User: The target is Protein yippee-like: MGLSYNIYLNSSKIYGCKNCKTHLSNHDDIISRNFRGQHGKAYLFDNVVNVTESEPNERNMTTGRHIVRDIHCRQCKETVGWKYDKAYEASEKYKEGKFILEGELLCTVS
The starting nanobody, numbered sequentially like the target, is: EVQLVESGGGLVQPGGSLRLSCAASGFTFSDYDMSWVRQAPGKGLEWVADISRDSSFLYYVDSVKGRFTISRDNAKKSLYLQMNSLRAEDTAVYYCARDDGKYPDDPGTFHRGQGTLVTVSS

Here is the predicted structure of the unmutated complex.
């Protein structure tokens, strides 16, 4: 694997890892607020930076079966959410390639 | 029993400000994320702002960001919405909401109060 590095976002509303403030995404990338994670309210994002992805894992969710990868802050290694690799239900396919970040694991970076 | 009581609404001119309050009782307020939700006349519910239980994470719908500020005081079991630079399209009944959704991918349920009416008009 090559060099490890962080991307710094330049936006009016940036969200970072609650533990270390590493930039993860911004407000404009939120697709939906109608989600929950393991730690409370969660948000679907179009794009997330500065994370590592786990191996894929099948998970049964209230909206059906999915294949997901947990995502972790690259800097501090804390779990911050997951990425949808596959949604088996046709109505859920809009999630594929998108990310969940859990609000309780984030902070707003000004 | 869960109770959420909103206050602070009223009639205000465009460009004006209001501060909404919500008094919570019947549950451990500090254990819950909270939201402000509004309903304009003849429209559905719109989530306006979210705040995490320790205030570390805030979310705003695009139409109000930069103008509205959500805050909470866990010791006083209170939720607030400071609304500045009000516009006619902000006219709505505003509800304080506690998220009761199930985990994960929960479609979401919530408790809300009776609401407080904000009218922005000349």
């Amino acid at each position: 694997m090559g060099l490890s590095y962080n991307i710094y976002l330049n936006s009016s509303k940036i969200y970072g890892c609650k533990n270390c403030k590493t930039h993860l995404s911004n407000h404009d990338d939120i697709i939906s607020r109608n989600f929950r994670g393991q730690h409370g309210k969660a948000y679907l994002f179009d794009n997330v930076v500065n994370v590592t992805e786990s191996e894929p894992n099948e998970r049964n969710m209230t909206t059906g079966r999915h294949i997901v990868r947990d995502i972790h802050c690259r800097q501090c290694k804390e779990t911050v959410g997951w990425k949808y690799d596959k949604a088996y239900e046709a109505s859920e396919k809009y999630k594929e390639g998108k990310f969940i970040l859990e609000g309780e694991l984030l902070c707003t970076v000004s | 029993e869960v109770q959420l009581v909103e206050s602070g609404g009223g009639l205000v001119q465009p460009g004006g400000s209001l501060r909404l309050s919500c008094a919570a009782s019947g549950f451990t307020f500090s254990d819950y994320d909270m939201s402000w939700v509004r309903q304009a006349p003849g429209k559905g519910l719109e989530w306006v702002a979210d705040i995490s239980r320790d205030s570390s994470f805030l979310y705003y719908v695009d139409s109000v960001k930069g103008r509205f500020t959500i805050s909470r005081d866990n010791a006083k079991k209170s939720l607030y919405l400071q609304m500045n630079s009000l516009r006619a399209e902000d006219t709505a009944v505003y509800y304080c909401a506690r998220d009761d959704g199930k985990y994960p991918d929960d479609p979401g349920t919530f408790h809300r109060g009776q609401g407080t009416l904000v009218t922005v008009s000349s």

Reply: All structures and binding effects described here come from predictions, not measurements.

User: How would Y59L change the binder's engagement with the target?

Reply: It strengthens predicted engagement. In the binder's CDR2 loop, Tyr59 rests against target His27, Ile30, Arg33 and Tyr43. Leucine keeps Ile30 and Tyr43 and trades the two polar partners for target Tyr15, suggesting that a compact hydrophobic side chain suits this patch. Y59L becomes the current lead.

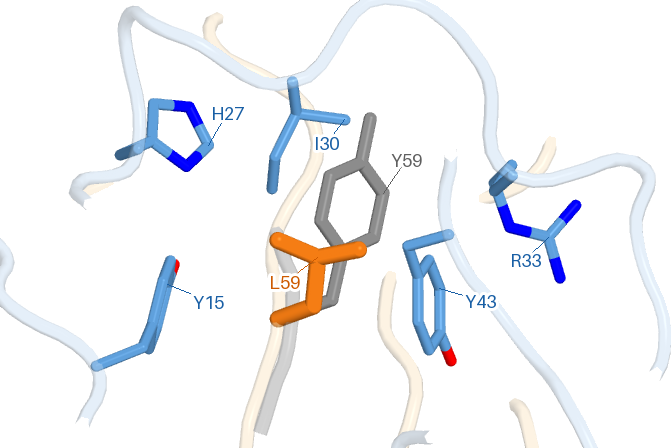
Y59L is shown with the old side chain gray, the new one orange, and target Tyr15, His27, Ile30, Arg33 and Tyr43 blue. Dashes in these pictures mark polar contacts in a single prediction; the discussion ignores those that don't recur across predictions.

User: What's the likely effect of R53S/F57V/P104G?

Reply: Likely a large loss in binding, with no reliable pose. In the current lead, CDR2's Arg53 pairs with target Glu104, and CDR3's Pro104 touches target Met61. Binder Phe57 nestles among target Tyr15, Tyr43, Gly103 and Leu106. Valine may be too small to fill that space, but this round cannot separate the substitutions.

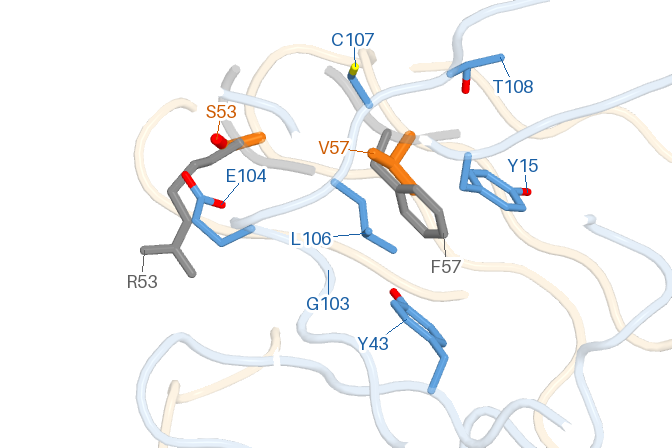
F57V and R53S appear with target Tyr15, Tyr43, Glu104 and Leu106.

User: Would you expect R53F to loosen the binder's hold?

Reply: Yes, the predicted hold loosens sharply, leaving no dependable pose. Phenylalanine can reproduce neither binder Arg53's salt bridge to target Glu104 nor its hydrogen bond to the target's His39 backbone. A bulky nonpolar ring probably fits these polar surroundings poorly.

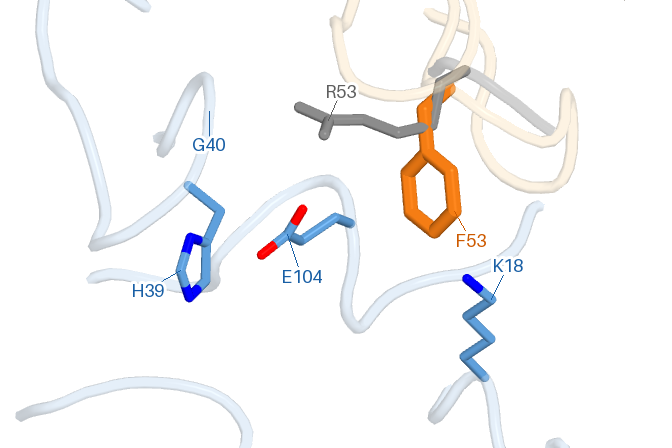
R53F is shown near target Lys18, His39 and Glu104.

User: How would D50Y change engagement?

Reply: It greatly weakens modelled engagement, and the binder's placement becomes uncertain. CDR2's Asp50 forms a salt bridge with target Arg33, lies against Lys41 and hydrogen-bonds to Tyr43. Tyrosine removes a negative charge beside two basic residues and adds bulk, either of which could explain the loss.

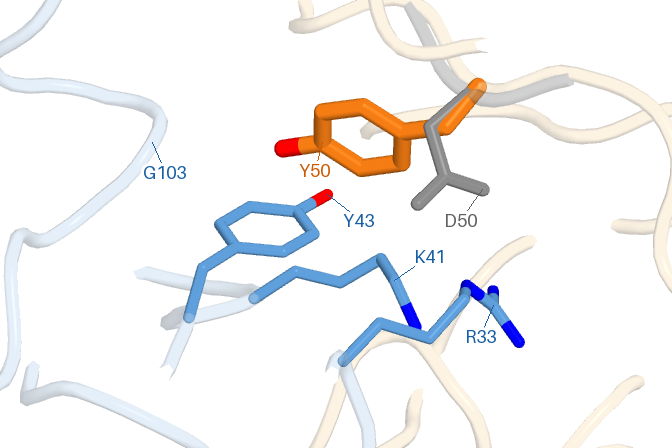
D50Y is laid onto the current lead's pose beside target Arg33, Lys41 and Tyr43.

User: What's the likely effect of D54A/F57V/L58F?

Reply: A large predicted loss, with no convincing pose. Within CDR2, alanine removes Asp54's salt bridge to target Lys18, and valine again replaces the well-packed Phe57 ring. Binder Leu58 bonds to target Thr108 through its backbone, which phenylalanine could also do. That makes the first two substitutions likelier suspects, though neither is isolated.

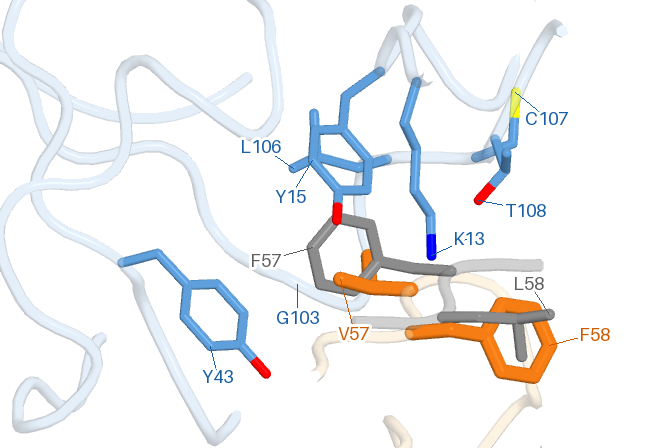
F57V and L58F appear with target Tyr15, Tyr43, Leu106 and Thr108.

User: Would R53Y/L58I/G101R loosen the hold?

Reply: Yes, the computed hold is far weaker, and no clear pose emerges. Binder position 53 again receives a ring in place of target Glu104's charged partner, while position 58 gains branching near its hydrogen-bonded backbone. CDR3's Gly101 only grazes target Arg36, where another arginine might bring crowding and repulsion. Any of these could contribute.

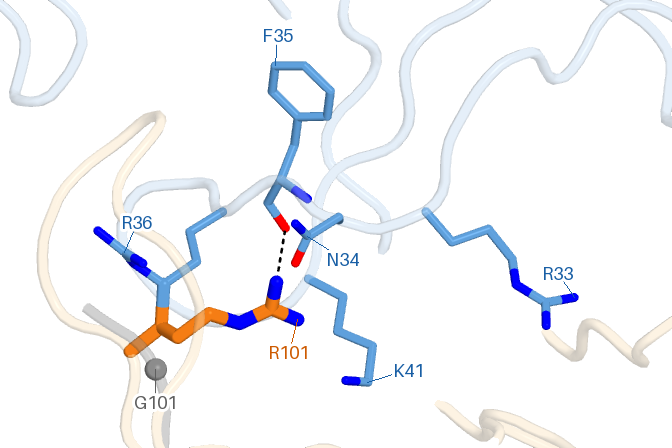
G101R is shown with target Arg33, Phe35, Arg36 and Lys41.

User: How would G101S alone change engagement?

Reply: It weakens predicted engagement and leaves the pose uncertain. Binder Gly101's faint contact with target Arg36 doesn't explain this. Perhaps CDR3 needs glycine's backbone freedom here. The current lead still carries only Y59L.

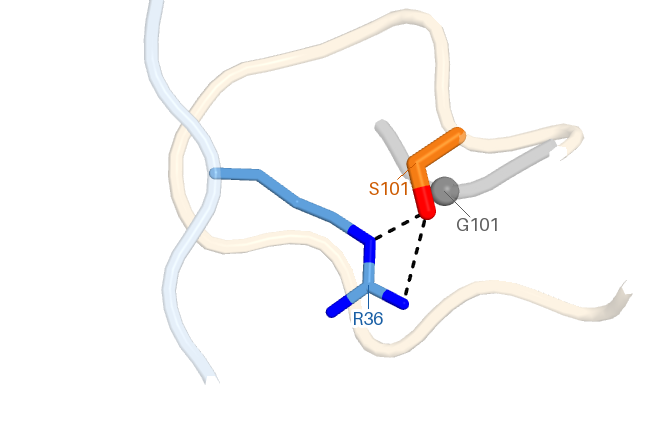
G101S appears beside target Arg36.

User: What's the likely effect of S56N?

Reply: Likely no real change. CDR2's Ser56 touches target Lys18 and Cys107 and hydrogen-bonds to the backbones of Leu106 and Thr108. Asparagine loses the Leu106 bond but retains the packing and the backbone-to-backbone bond with Thr108, so the hydroxyl seems dispensable. The substitution is not kept.

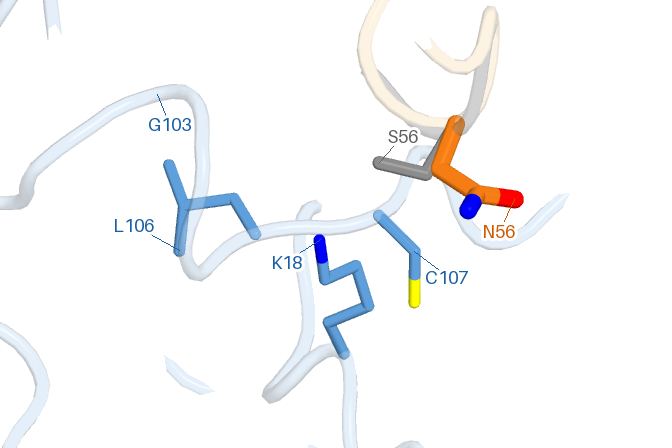
S56N is shown with target Lys18, Leu106 and Cys107.

User: Would you expect S52H/S56V/K102W/D105Y to loosen the hold?

Reply: Yes, it loosens greatly in the prediction, which gives no trustworthy pose. CDR3's Asp105 hydrogen-bonds to target Thr63 and Tyr84 and forms a salt bridge with Lys95, a network tyrosine is unlikely to preserve. Binder Ser56 also loses its hydroxyl, while Ser52 and Lys102, both scarcely in contact, become bulkier. Their individual costs are unknown, and the current lead stands.

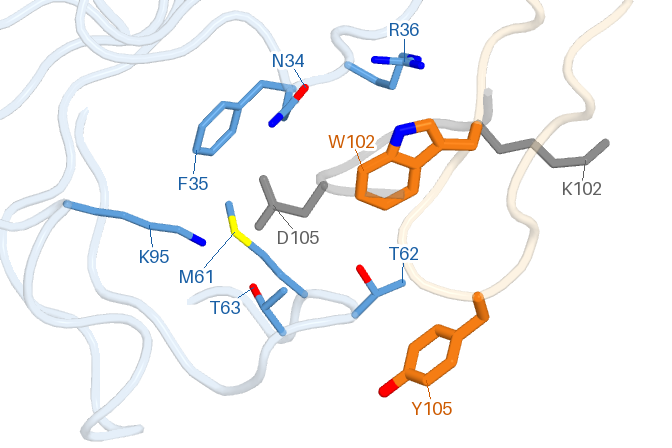
D105Y and K102W are laid onto the current lead's pose near target Arg36, Thr63 and Lys95.

User: How would R53S/Y103F/P107G change engagement?

Reply: It strengthens computed engagement. Binder Ser53 replaces the salt bridge to target Glu104 with side-chain and backbone hydrogen bonds, so arginine is not essential there. In CDR3, Phe103 keeps tyrosine's packing against target Gly37, Gln38 and Trp82. Binder Pro107 has no lasting contact, whereas glycine, more flexible and equipped with a backbone NH, bonds to the backbone of target Asn34. No single substitution can be credited, and all three enter the current lead.

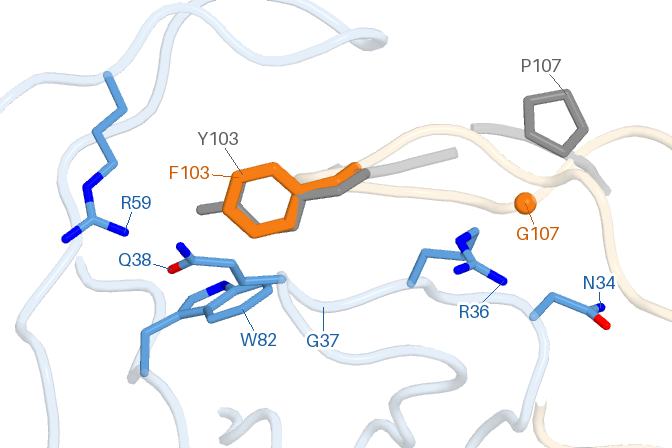
Y103F and P107G appear with target Asn34, Gly37, Gln38 and Trp82.

User: What's the likely effect of D33A/L58F/D105W/G107Y?

Reply: A predicted gain in binding. In CDR1, Ala33 gives up aspartate's contacts with target Lys41 but removes a negative charge near target Glu104. Binder Phe58 keeps the backbone bond to target Thr108 and now packs against it too.

Binder Trp105 leaves aspartate's polar network to lie against target Arg36 and Gln38. The binder's neighbouring Asp106 takes over contacts with target Met61, Thr63 and Tyr84, possibly cushioning that loss. Binder Tyr107 loses the bond to target Asn34 and only skims the surface. All four join the current lead, their separate contributions unresolved.

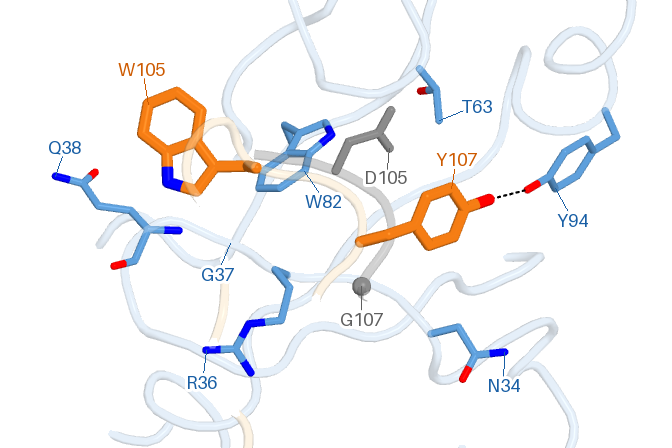
D105W and G107Y are shown with target Asn34, Arg36, Gln38 and Thr63.

User: Would S56D/F57V/L59Y/W105D loosen the hold?

Reply: Yes, the modelled hold is much looser, without a settled pose. In the binder, this adds a charge at 56, shrinks Phe57, undoes the favorable Leu59 and restores Asp105. Every variant containing F57V fares badly, which fits a need for the ring, but other substitutions always accompany it. The current lead stays.

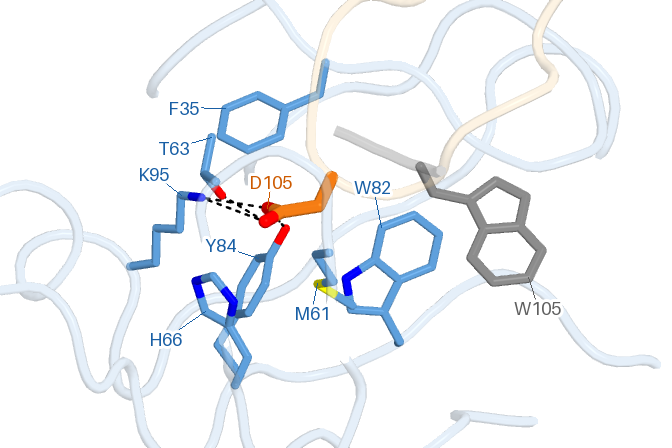
W105D appears with target Met61, Thr63, Tyr84 and Lys95.

User: How would D54S/K102R/G108M change engagement?

Reply: It weakens predicted engagement. Binder Asp54's salt bridge with target Lys18 becomes a hydrogen bond from neutral serine. In CDR3, Arg102 merely brushes target Arg36, as lysine does, and Met108 finds no steady partner. The lost charge pair is a plausible cause, though it is not tested alone. None is kept.

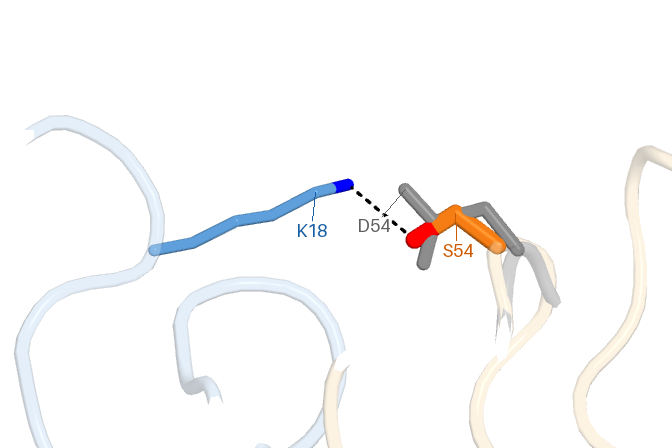
D54S is shown beside target Lys18.

User: What's the likely effect of S52R/L59Q/G101Y/G108D?

Reply: A large loss is expected, and the binder cannot be placed reliably. Its Ser52 sits lightly against target Gly103 and Glu104, and its Gly101 and Gly108 against target Arg36, so larger replacements may crowd the interface or reshape the loops. Binder Gln59 also puts a polar group where leucine meets target Tyr43. The cause could be any combination of these.

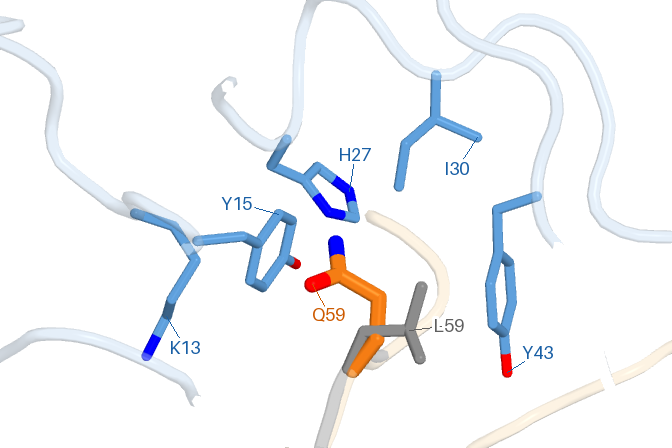
L59Q is laid onto the current lead's pose near target Tyr15, Ile30 and Tyr43.

User: Would S56N loosen the hold of the current lead as it now stands?

Reply: No, the predicted hold is about the same. Binder Asn56 again loses the bond to target Leu106 while keeping the backbone pairing with Thr108, and it rests against target Cys107. With no clear advantage to asparagine, serine stays.

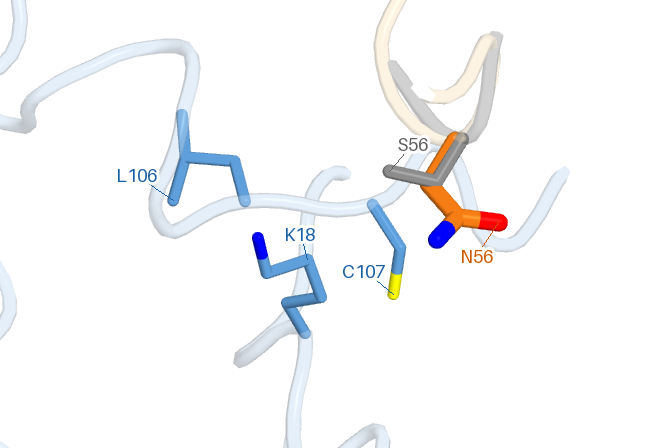
S56N appears with target Lys18, Leu106 and Cys107.

User: How would W105D alone change engagement?

Reply: It strengthens modelled engagement. In place of tryptophan's packing against target Arg36 and Gln38, binder Asp105 regains the salt bridge to target Lys95 and hydrogen bonds to Thr63, Tyr84 and the Arg36 backbone. It also contacts target Phe35 and Met61. This network apparently outweighs both the like charge of nearby target Glu92 and the contacts binder Asp106 surrenders.

Asp105 returns to the current lead. The result suggests that round eleven's gain comes from its other substitutions, and that round twelve's loss does too.

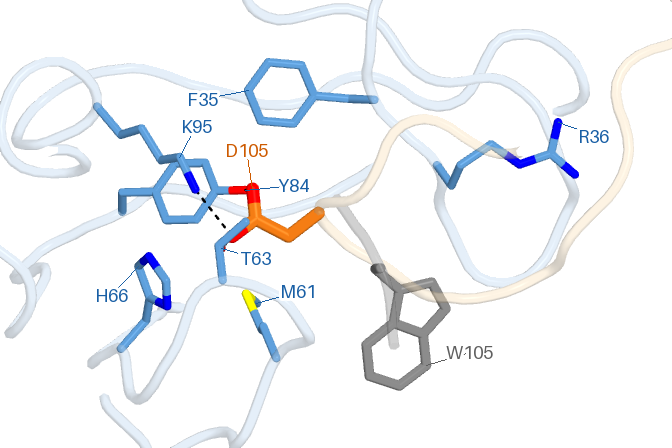
W105D is shown with the old binder laid onto the new pose, near target Arg36, Thr63, Tyr84 and Lys95.

User: What's the likely effect of D54K/F57Y/D100N/F103Y?

Reply: A large predicted loss, with no credible pose. Binder Lys54 would turn attraction to target Lys18 into repulsion, and binder Tyr57 would add a hydroxyl to a closely packed site. In CDR3, Asp100 has no stable target contact and Phe103 now only grazes target Arg36. The CDR2 substitutions are therefore likelier causes, though unproven, and none of the four is kept.

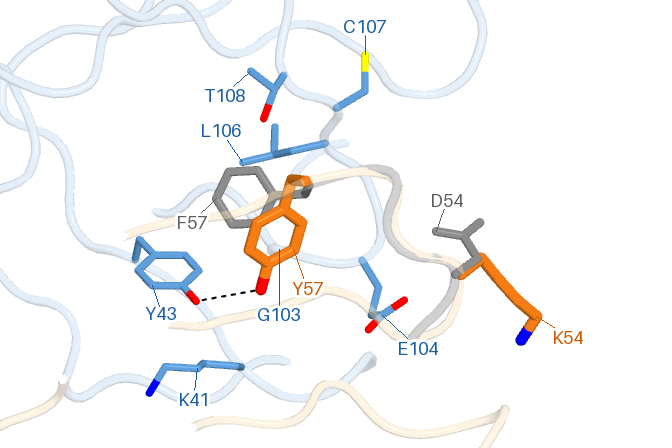
F57Y and D54K appear with target Tyr43, Glu104, Leu106 and Cys107.

User: Which design comes out best, and what does this target want from a binder?

Reply: The best carries D33A/R53S/L58F/Y59L/Y103F/P107Y. It is predicted to bind far better than the starting nanobody, with a confidently modelled interface.
Its sequence is: EVQLVESGGGLVQPGGSLRLSCAASGFTFSDYAMSWVRQAPGKGLEWVADISSDSSFFLYVDSVKGRFTISRDNAKKSLYLQMNSLRAEDTAVYYCARDDGKFPDDYGTFHRGQGTLVTVSS

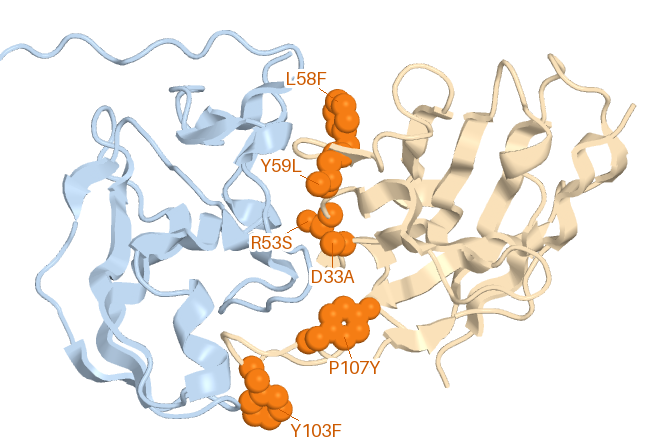
The whole final complex shows the target in pale blue, the binder in pale orange and the side chains that differ from the start as orange spheres.

The predictions favor acidic binder residues facing the target's basic ones: Asp50 with Arg33, Asp54 with Lys18, Asp99 with Arg36 and Asp105 with Lys95. Single substitutions support Asp50 and Asp105. The case for Asp54 rests on combined substitutions, and that for Asp99 on contacts alone.

They also favor hydrophobic side chains in CDR2, with Phe57 against target Tyr15, Tyr43 and Leu106, and leucine rather than tyrosine at binder position 59. Binder positions 56 and 58 hold target Thr108 through their backbones, with serine or asparagine equally acceptable at 56. At binder position 53, serine or arginine can supply a polar partner for target Glu104.

On the binder, the predictions argue against aromatic rings at 50 or 53 and against replacing Gly101. Less certainly, they also disfavor changing Phe57, enlarging Ser52 or removing the negative charge at 54.